# Fitting an antibody to a siphovirus-type tail domain

A glutamate in an exposed loop stood out at this site, with side chains from both antibody chains gathered around it. It belonged to our target, the Siphovirus-type tail component C-terminal domain-containing protein from Veillonella seminalis.

The target sequence was: MEVTKAPMVVHNLGSVDTPMTFRLIPKKEMPAVTIWHEEMKKHMKLSDALLIAPRMAMVNTKEGTVWRDEANSINTFSGQFLSAVPGKNTFFYTGGAGRIEISFTNRWFL

The starting antibody Fv was: VH: EVQLVESGGGLVQPGGSLRLSCAASGFTISDDYMHWVRQSPGKGLEWVARIYPEYGSTRYADSVKGRFTISADTSKNTAYLQMNSLRAEDTAIYYCSRINLDKNPGMDYWGQGTLVTVSS VL: DIQMTQSPILLSASVGDRVTITCRASQDISNNLAWYQQRTNGSPRLLIYSASNLQSGVPSRFSGSRSGTDFTLTISSLQPEDIADYYCQQSEDSPKTFGAGTKVEIK

Predicted complex (target, then binder):
Amino acid sequence: MEVTKAPMVVHNLGSVDTPMTFRLIPKKEMPAVTIWHEEMKKHMKLSDALLIAPRMAMVNTKEGTVWRDEANSINTFSGQFLSAVPGKNTFFYTGGAGRIEISFTNRWFL
Amino acid sequence: EVQLVESGGGLVQPGGSLRLSCAASGFTISDDYMHWVRQSPGKGLEWVARIYPEYGSTRYADSVKGRFTISADTSKNTAYLQMNSLRAEDTAIYYCSRINLDKNPGMDYWGQGTLVTVSS
Amino acid sequence: DIQMTQSPILLSASVGDRVTITCRASQDISNNLAWYQQRTNGSPRLLIYSASNLQSGVPSRFSGSRSGTDFTLTISSLQPEDIADYYCQQSEDSPKTFGAGTKVEIK
Repeated sequence: MEVTKAPMVVHNLGSVDTPMTFRLIPKKEMPAVTIWHEEMKKHMKLSDALLIAPRMAMVNTKEGTVWRDEANSINTFSGQFLSAVPGKNTFFYTGGAGRIEISFTNRWFL
Repeated sequence: EVQLVESGGGLVQPGGSLRLSCAASGFTISDDYMHWVRQSPGKGLEWVARIYPEYGSTRYADSVKGRFTISADTSKNTAYLQMNSLRAEDTAIYYCSRINLDKNPGMDYWGQGTLVTVSS
Repeated sequence: DIQMTQSPILLSASVGDRVTITCRASQDISNNLAWYQQRTNGSPRLLIYSASNLQSGVPSRFSGSRSGTDFTLTISSLQPEDIADYYCQQSEDSPKTFGAGTKVEIK
């Protein structure tokens, strides 16, 4: 499983798209975060005024879930649940000081 | 099988200290939210503290803030509650529980509880 | 803090009765509510999470619902083994808070 921080370039060494987990960890607050995937030309947005340190958010793109700590916060989500495509994946974000950690597992196809 | 086993309760005088342990088996605590919840006849169930061990992220009830410290040792798969400056109103059964958000957002496993009595 | 007002405090009913326990949150908590059962000398047991989702292994006579900030636990046909205390708990924000509890007994 690969974990990286912004600026976020990750390499999916597998041969198929794989789902991802994003952890949003605000320094002070992240009330309106947009995460961009350059190669897919897609984005996800979390609009959550309650995402204030020391709270954190987790987006699981396999399950399509969004949690602020232990609260279901799927209603804050818009855009598309992002995947890591085979090869180079470039992510960047806007909307607050902090860090975004990305994790995924390489997957293979015949 | 998932199990949580609390220990470390006992009788202590006001102002004293105790350290509670919550030994987990059947799952790894590193990615779970570990909670302490206490129960007394006058107050029912009261959430006390939680830790997310991977990040060391902690939260406390106002009634215990500054006196209690929650911690985790992932190598021992155990959560702890250090209780200092104990008061009579801290007398309760202390439960350990967990939340695994990959399964559901509820406290789906609880220990048997350990009794803490604060009396002079 | 988010307050959970639970009612009734005591509920006496007969085997087979439909019983209803309510909790009101002091502010919007979305569906971030769980229900717990606690039998005498036992630990709490999760019944319902996310307001209406039945936990694995819990009998289907238990159900949960939400209307705004009002939440309801229903036992469709009360059984002798359902004698217990019942608690709601919100998970929208810290500190997590419980209702005061409802004692269910069979008359």

Nothing here was measured: the structures were predicted, and each substitution's effect was inferred from the modelled interface. Antibody residues carry H: or L: for the heavy or light chain and are numbered sequentially along each chain. Unprefixed residues are the target's.

That glutamate was Glu70, held by H:His35 and L:Lys96. Its neighbor Asp69 paired with H:Arg50 and H:Arg59, while Trp67, Met56 and Ile25 offered nonpolar surface, and Arg23, Arg55 and Arg68 met acidic antibody residues. Each candidate was made from, and compared with, the best design up to that point, which we called the parent sequence.

## H:Y33G + H:R50F + H:P105G + L:K96I

Computationally, this candidate bound far less favorably than the parent sequence and was dropped. In the parent, H:Arg50 and L:Lys96 formed salt bridges with Asp69 and Glu70, H:Tyr33 lay against both acids, and H:Pro105 rested on Trp67. The candidate could not be placed reliably on the target. Nonpolar side chains cannot balance carboxylates, and glycines leave gaps, but we could not apportion the blame.

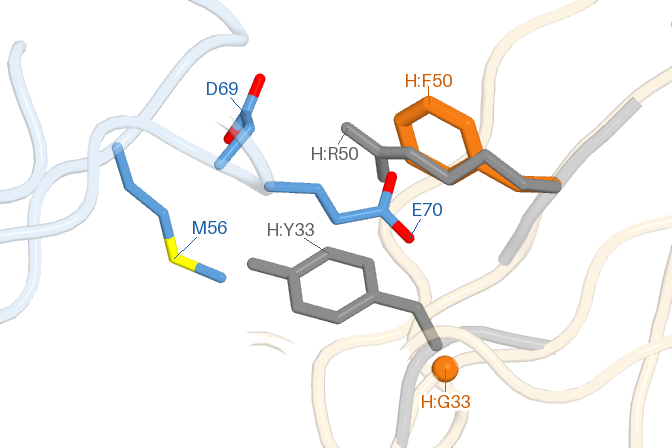
H:R50F and H:Y33G near Met56, Asp69 and Glu70, overlaid on the parent's pose, with old side chains gray, new ones orange and target residues blue. Only one of the repeated predictions is pictured each time, with dashes for its possible hydrogen bonds; the description keeps to bonds found in a majority of the models.

## H:Y52L + L:N32F

The predicted verdict on this pair was strongly destabilizing for binding, so the parent stayed. H:Tyr52, in CDR-H2, had leaned on Met56. L:Asn32, in CDR-L1, had touched Ala71 and Asn72 and hydrogen-bonded to the Asn72 backbone. No dependable binding mode emerged afterward. Phenylalanine cannot make that bond and needs more room, a plausible cause that this pair did not isolate.

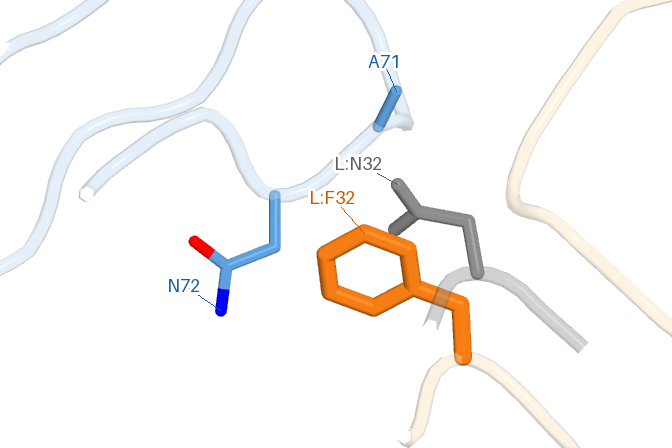
L:N32F beside Ala71 and Asn72.

## L:S91R + L:D93R

These substitutions rendered the binder far less potent in the prediction, and neither was kept. In CDR-L3, L:Ser91 had only grazed Glu70 and Ala71, while L:Asp93 had formed a salt bridge with Arg55. The new complex was too uncertain to read. Arginine at L:93 would turn attraction into repulsion, and arginine at L:91 may have been too bulky.

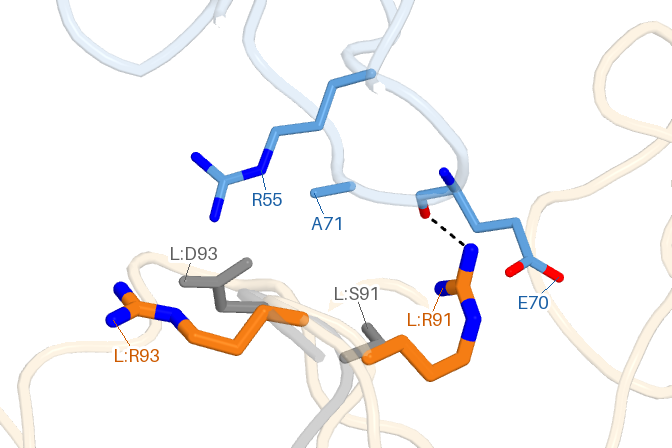
L:S91R and L:D93R with Arg55, Glu70 and Ala71.

## H:Y33D + H:Y55S

Predicted affinity for this candidate was severely compromised, and we set it aside. H:Tyr55 had spread across Arg23, Ile25, Met56 and Glu101, hydrogen-bonding to the last, and serine is too small to cover that surface. Replacing H:Tyr33 with aspartate would also put negative charge beside Asp69 and Glu70. Without a trustworthy model of the complex, both explanations remained inferences.

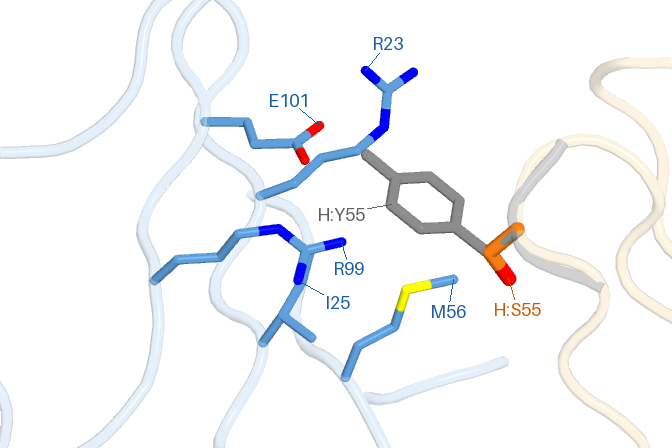
H:Y55S overlaid on the parent's pose, near Arg23, Ile25, Met56, Arg99 and Glu101.

## L:E92T

In the calculation, the binder carrying L:E92T bound less favorably than the parent sequence, which we retained. L:Glu92 had made a salt bridge with Arg68, whereas threonine merely brushed Ala71. L:Asp93 picked up Arg68, but L:Asn32 lost its packing against Ala71 and Asn72, and H:Glu54 came near the like-charged Glu101. The short, branched side chain may have unsettled the fit beyond its own position.

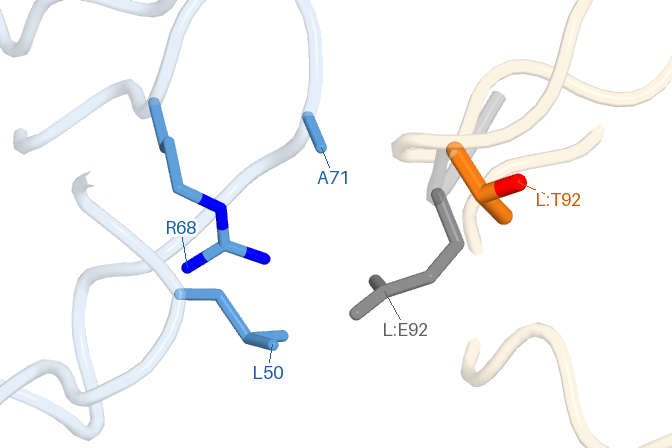
L:E92T among Leu50, Arg68 and Ala71.

## L:E92Q

Glutamine at the same position was predicted to be neutral for binding and was not adopted. It too gave up the Arg68 salt bridge, making only faint contact with Leu50, Arg68 and Ala71. Elsewhere, H:Tyr33 slipped off Asp69 and H:Ile99 off Glu70. So the lost charge alone could not explain the threonine result. Glutamine keeps glutamate's length and unbranched stem, which suggested that shape mattered more here.

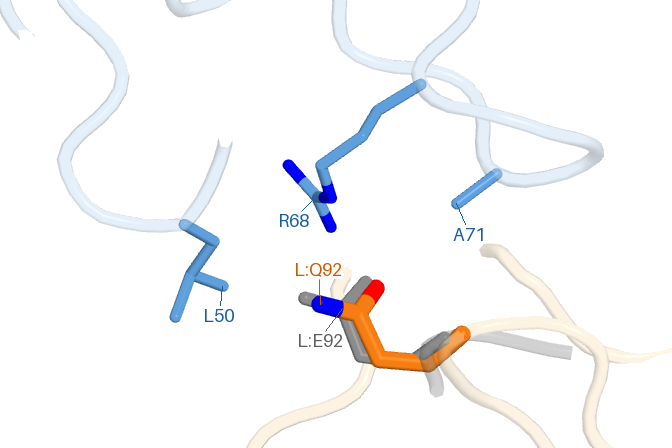
L:E92Q among Leu50, Arg68 and Ala71.

## H:L101G

This substitution made the binder far less potent in the model and was discarded. H:Leu101, in CDR-H3, had nestled against Trp67 and Glu70; with glycine, the antibody found no convincing placement. Here we could attribute the loss to a single position. Leucine probably supplied important hydrophobic cover for the tryptophan, although glycine may also have loosened the loop.

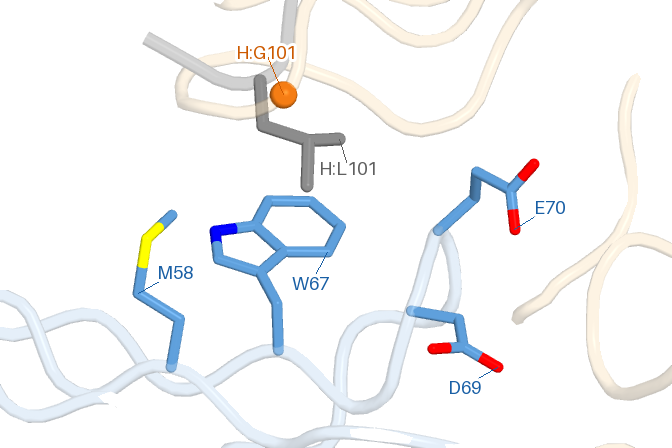
H:L101G with Met58, Trp67, Asp69 and Glu70.

## L:S94Y

Predicted affinity improved with L:S94Y, and this candidate became the parent sequence. The serine, in CDR-L3, had made no consistent contact. Tyrosine reached the acidic loop, lying against Asp69 and hydrogen-bonding to Glu70. A long ring tipped with a hydroxyl apparently suited this spot, offering both surface and a donor for the carboxylate.

The heavy chain adjusted too. H:Tyr52 gained contact with Met58 and H:Asp102 a hydrogen bond to Asn60, while H:Tyr33 lost its contact with Asp69 and H:Ile99 its packing against Glu70.

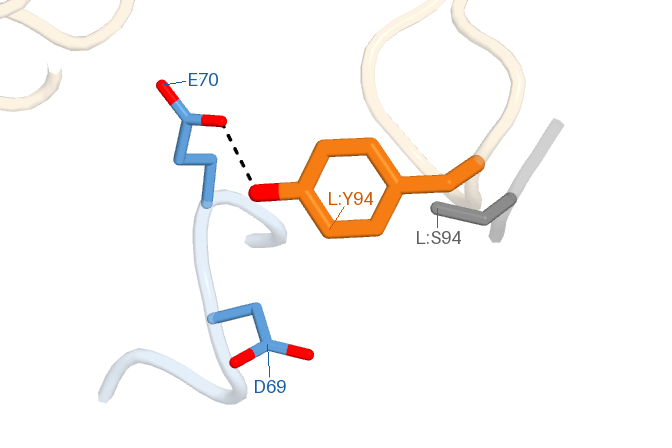
L:S94Y beside Asp69 and Glu70.

## H:H35L + H:Y52I + H:Y55E + L:D93M

Computationally, this candidate bound much less favorably than its parent and went no further. H:His35 had hydrogen-bonded to Glu70, H:Tyr52 had covered Met56 and Met58, H:Tyr55 had hydrogen-bonded to Arg23 and Glu101, and L:Asp93 had paired with Arg55. No credible arrangement replaced these contacts. Leucine and methionine would leave charged residues without those polar partners, and the new glutamate could repel Glu101, but no single cause could be picked out.

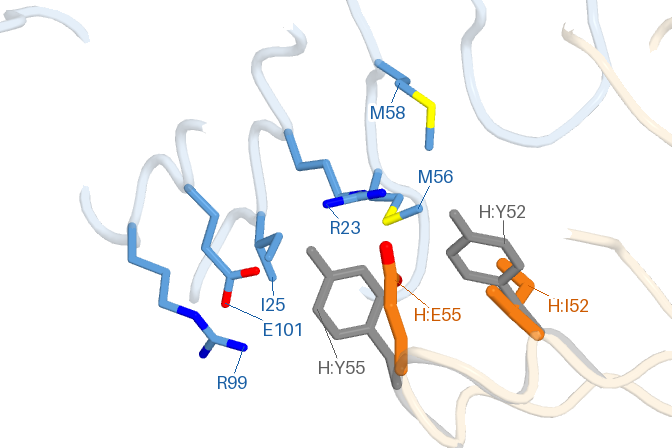
H:Y55E and H:Y52I overlaid on the parent's pose, near Arg23, Ile25, Met56, Met58, Arg99 and Glu101.

## L:N32I + L:S91L

The computed verdict here was heavily destabilizing for binding, and the parent stood. L:Asn32 had bonded to the Asn72 backbone, with L:Ser91 just skimming Glu70 and Ala71. With the hydrophobic replacements, the binding mode was unresolved. Each position had now appeared in two unfavorable candidates, which hinted that this corner preferred small polar residues, though neither was changed alone.

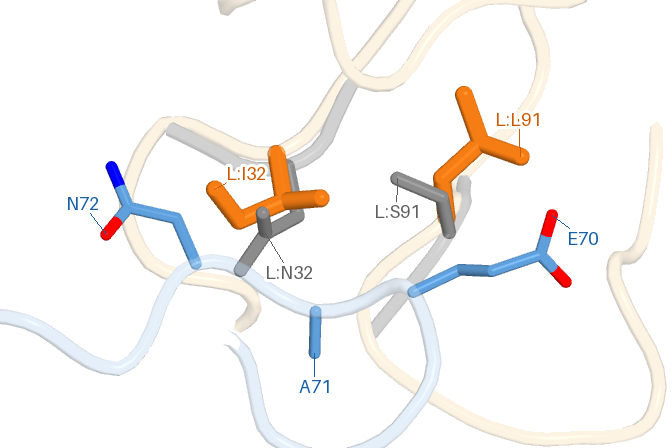
L:N32I and L:S91L overlaid on the parent's pose, beside Glu70, Ala71 and Asn72.

## H:Y55P + L:Y94W

This pair left the binder far less potent by prediction and was not carried forward. Proline abandoned the contacts of H:Tyr55 with Arg23, Ile25, Met56 and Glu101, scarcely reaching Arg99. L:Trp94 lay against both Asp69 and Glu70, but hydrogen-bonded to Asp69 where tyrosine had bonded to Glu70. The salt bridge from H:Arg59 to Asp69 also disappeared.

New contacts, including a hydrogen bond from L:Ser91 to the Glu70 backbone, did not compensate. Losing the ring at H:55 seemed the likelier cause, but the tryptophan could not be cleared.

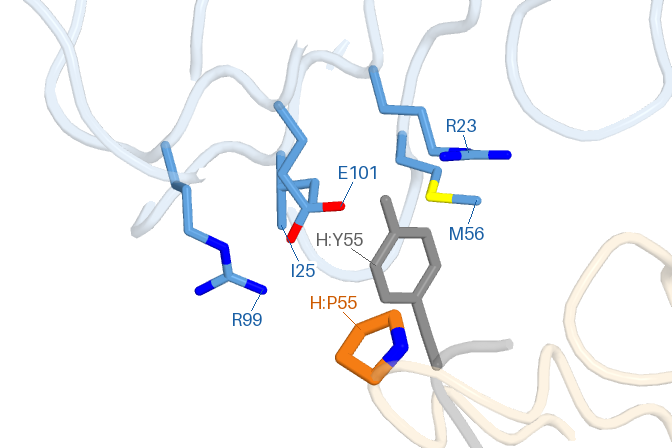
H:Y55P with Arg23, Ile25, Met56, Arg99 and Glu101.

## H:R59W + H:D102K

Modelled affinity improved with this pair, giving us a new parent sequence. H:Arg59 had been in a mixed position, bridging to Asp69 while sitting near the like-charged Arg55. Tryptophan surrendered the bridge, removed the repulsion and lay against Pro54 and Arg55. In CDR-H3, H:Lys102 lost the aspartate's hydrogen bond to Asn60 and found no regular partner.

Elsewhere, L:Glu92 gained a backbone hydrogen bond with Arg68, and H:Tyr52 left Met58. The tryptophan offered the more visible explanation, yet the lysine could have contributed through overall charge or loop shape.

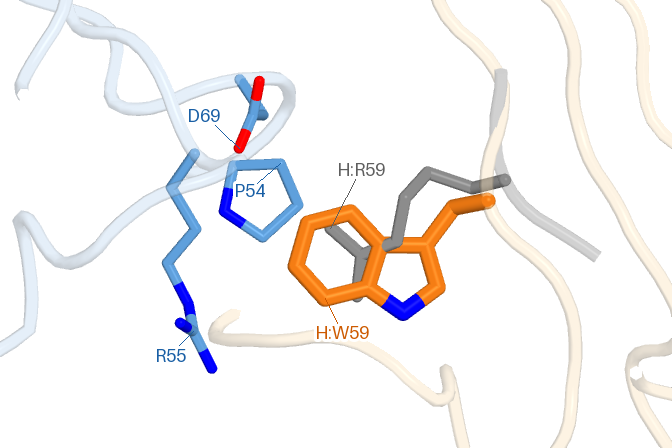
H:R59W with Pro54, Arg55 and Asp69.

## H:Y55F

In the model, the binder carrying H:Y55F bound comparably to the parent sequence, and tyrosine stayed. Phenylalanine kept the contacts with Ile25 and Met56 but lost the packing against Arg23 and Glu101, along with the hydrogen bonds to Arg99 and Glu101. The hydroxyl therefore looked dispensable. The ring may have mattered more, since serine, glutamate and proline had all appeared in much poorer candidates, albeit alongside other substitutions.

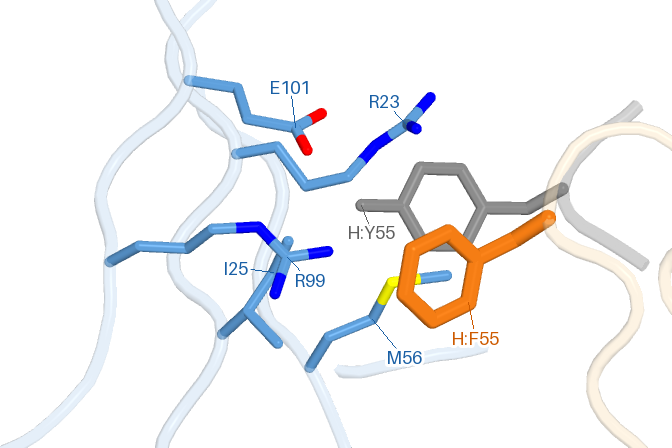
H:Y55F with Arg23, Ile25, Met56, Arg99 and Glu101.

## H:S57D

The predicted verdict was neutral for binding, and the parent was unchanged. H:Ser57, in CDR-H2, had hardly touched Met56, whereas aspartate formed a salt bridge with Arg23. Meanwhile H:Tyr55 lost its contact with Ile25 and its hydrogen bond to Glu101. Those losses, or the cost of stripping water from the charges, may have offset the new pairing.

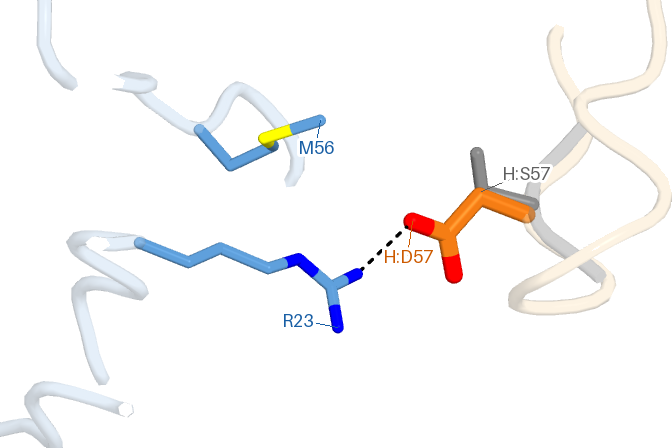
H:S57D near Arg23 and Met56.

## H:Y52L

This substitution made the binder neither more nor less potent computationally, so it was not kept. In this parent H:Tyr52 only grazed Arg23, and leucine lightly touched Arg23 and Met56. H:Tyr33 gained a hydrogen bond to Asp69, and H:Ile99 settled against Glu70. This tolerance pointed toward L:N32F as the trouble in the earlier pair, although the parent had changed since then.

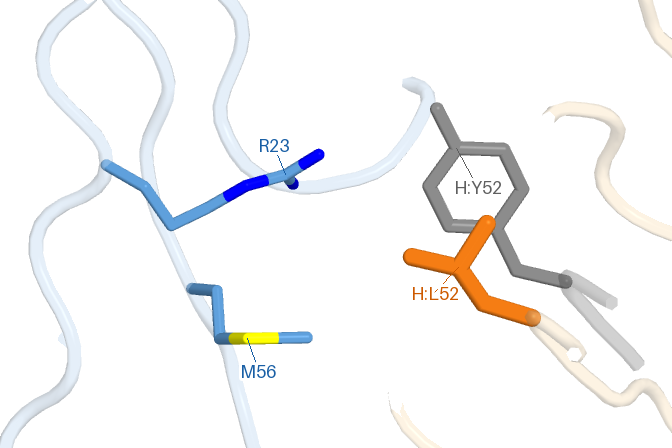
H:Y52L near Arg23 and Met56.

## H:E54K + H:S57D + H:W59R + H:I99V

Predicted affinity improved for this candidate, and it became the parent sequence. H:Asp57 bridged to Arg23 and pressed against Met56, which serine had only brushed. Arginine returned at H:59, giving up tryptophan's packing against Arg55 but keeping Pro54 and restoring the Asp69 salt bridge. H:Glu54 had by now only grazed Arg23, and lysine just reached Ser103. H:Val99, like the isoleucine before it, made marginal contact with Glu70.

Around them, H:Tyr52 and H:Tyr55 gained Met58, and L:Tyr94 settled against Glu70, while H:Tyr55 lost Ile25, Met56 and its bond to Glu101. Because H:S57D had been neutral alone, the gain seemed to require its companions. Perhaps removing the acid at H:54 favored a new acid nearby, but the contacts did not settle this.

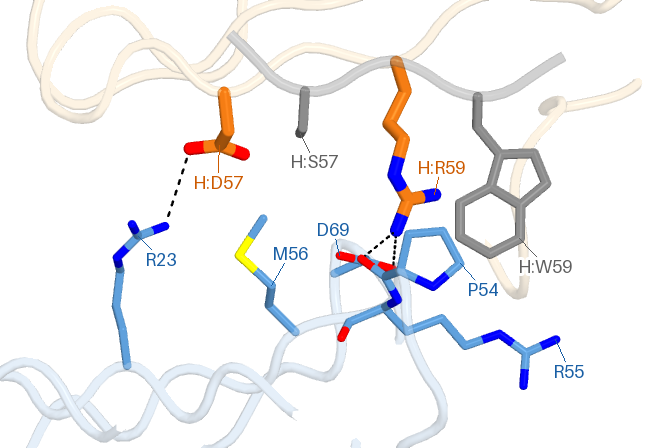
H:W59R and H:S57D with Arg23, Pro54, Arg55, Met56 and Asp69.

## The resulting antibody

That candidate was the best overall, with a confidently modelled interface and far better predicted binding than the start. It carried H:E54K + H:S57D + H:I99V + H:D102K + L:S94Y, with H:59 back at its original arginine.

Its sequence was: VH: EVQLVESGGGLVQPGGSLRLSCAASGFTISDDYMHWVRQSPGKGLEWVARIYPKYGDTRYADSVKGRFTISADTSKNTAYLQMNSLRAEDTAIYYCSRVNLKKNPGMDYWGQGTLVTVSS VL: DIQMTQSPILLSASVGDRVTITCRASQDISNNLAWYQQRTNGSPRLLIYSASNLQSGVPSRFSGSRSGTDFTLTISSLQPEDIADYYCQQSEDYPKTFGAGTKVEIK

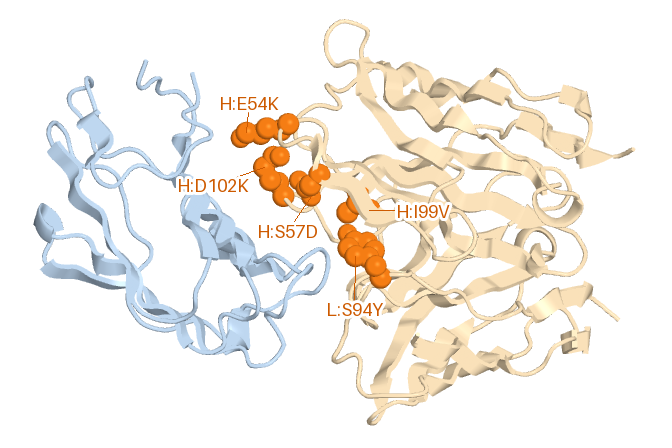
The whole final complex, with the target pale blue, the binder pale orange and side chains that differ from the start as orange spheres.

## What the target asked of a binder

The predictions favored surrounding Asp69 and Glu70 with positive charges and hydrogen-bond donors: H:Arg50, H:Lys96's light-chain counterpart being absent, the lysine came from L:Lys96, joined by H:His35 and L:Tyr94, with H:Tyr33 alongside. They also favored hydrophobic cover for Trp67 from H:Leu101 and H:Pro105. Of these, only L:Tyr94 and H:Leu101 were supported by single substitutions.

Toward the edges, they favored an aromatic ring at H:55, a long polar side chain such as glutamate or glutamine at L:92, an acid at L:93 facing Arg55, and small polar residues at L:32 and L:91. H:52 tolerated leucine, and arginine and tryptophan at H:59 each appeared in an improved design. Aspartate at H:57 paired with Arg23 but accompanied a gain only in combination.

The clearest things to avoid were glycine at H:101 and threonine at L:92. The combined substitutions also argued against removing the acidic loop's polar partners, crowding Ala71 and Asn72, or setting like charges against the target's own.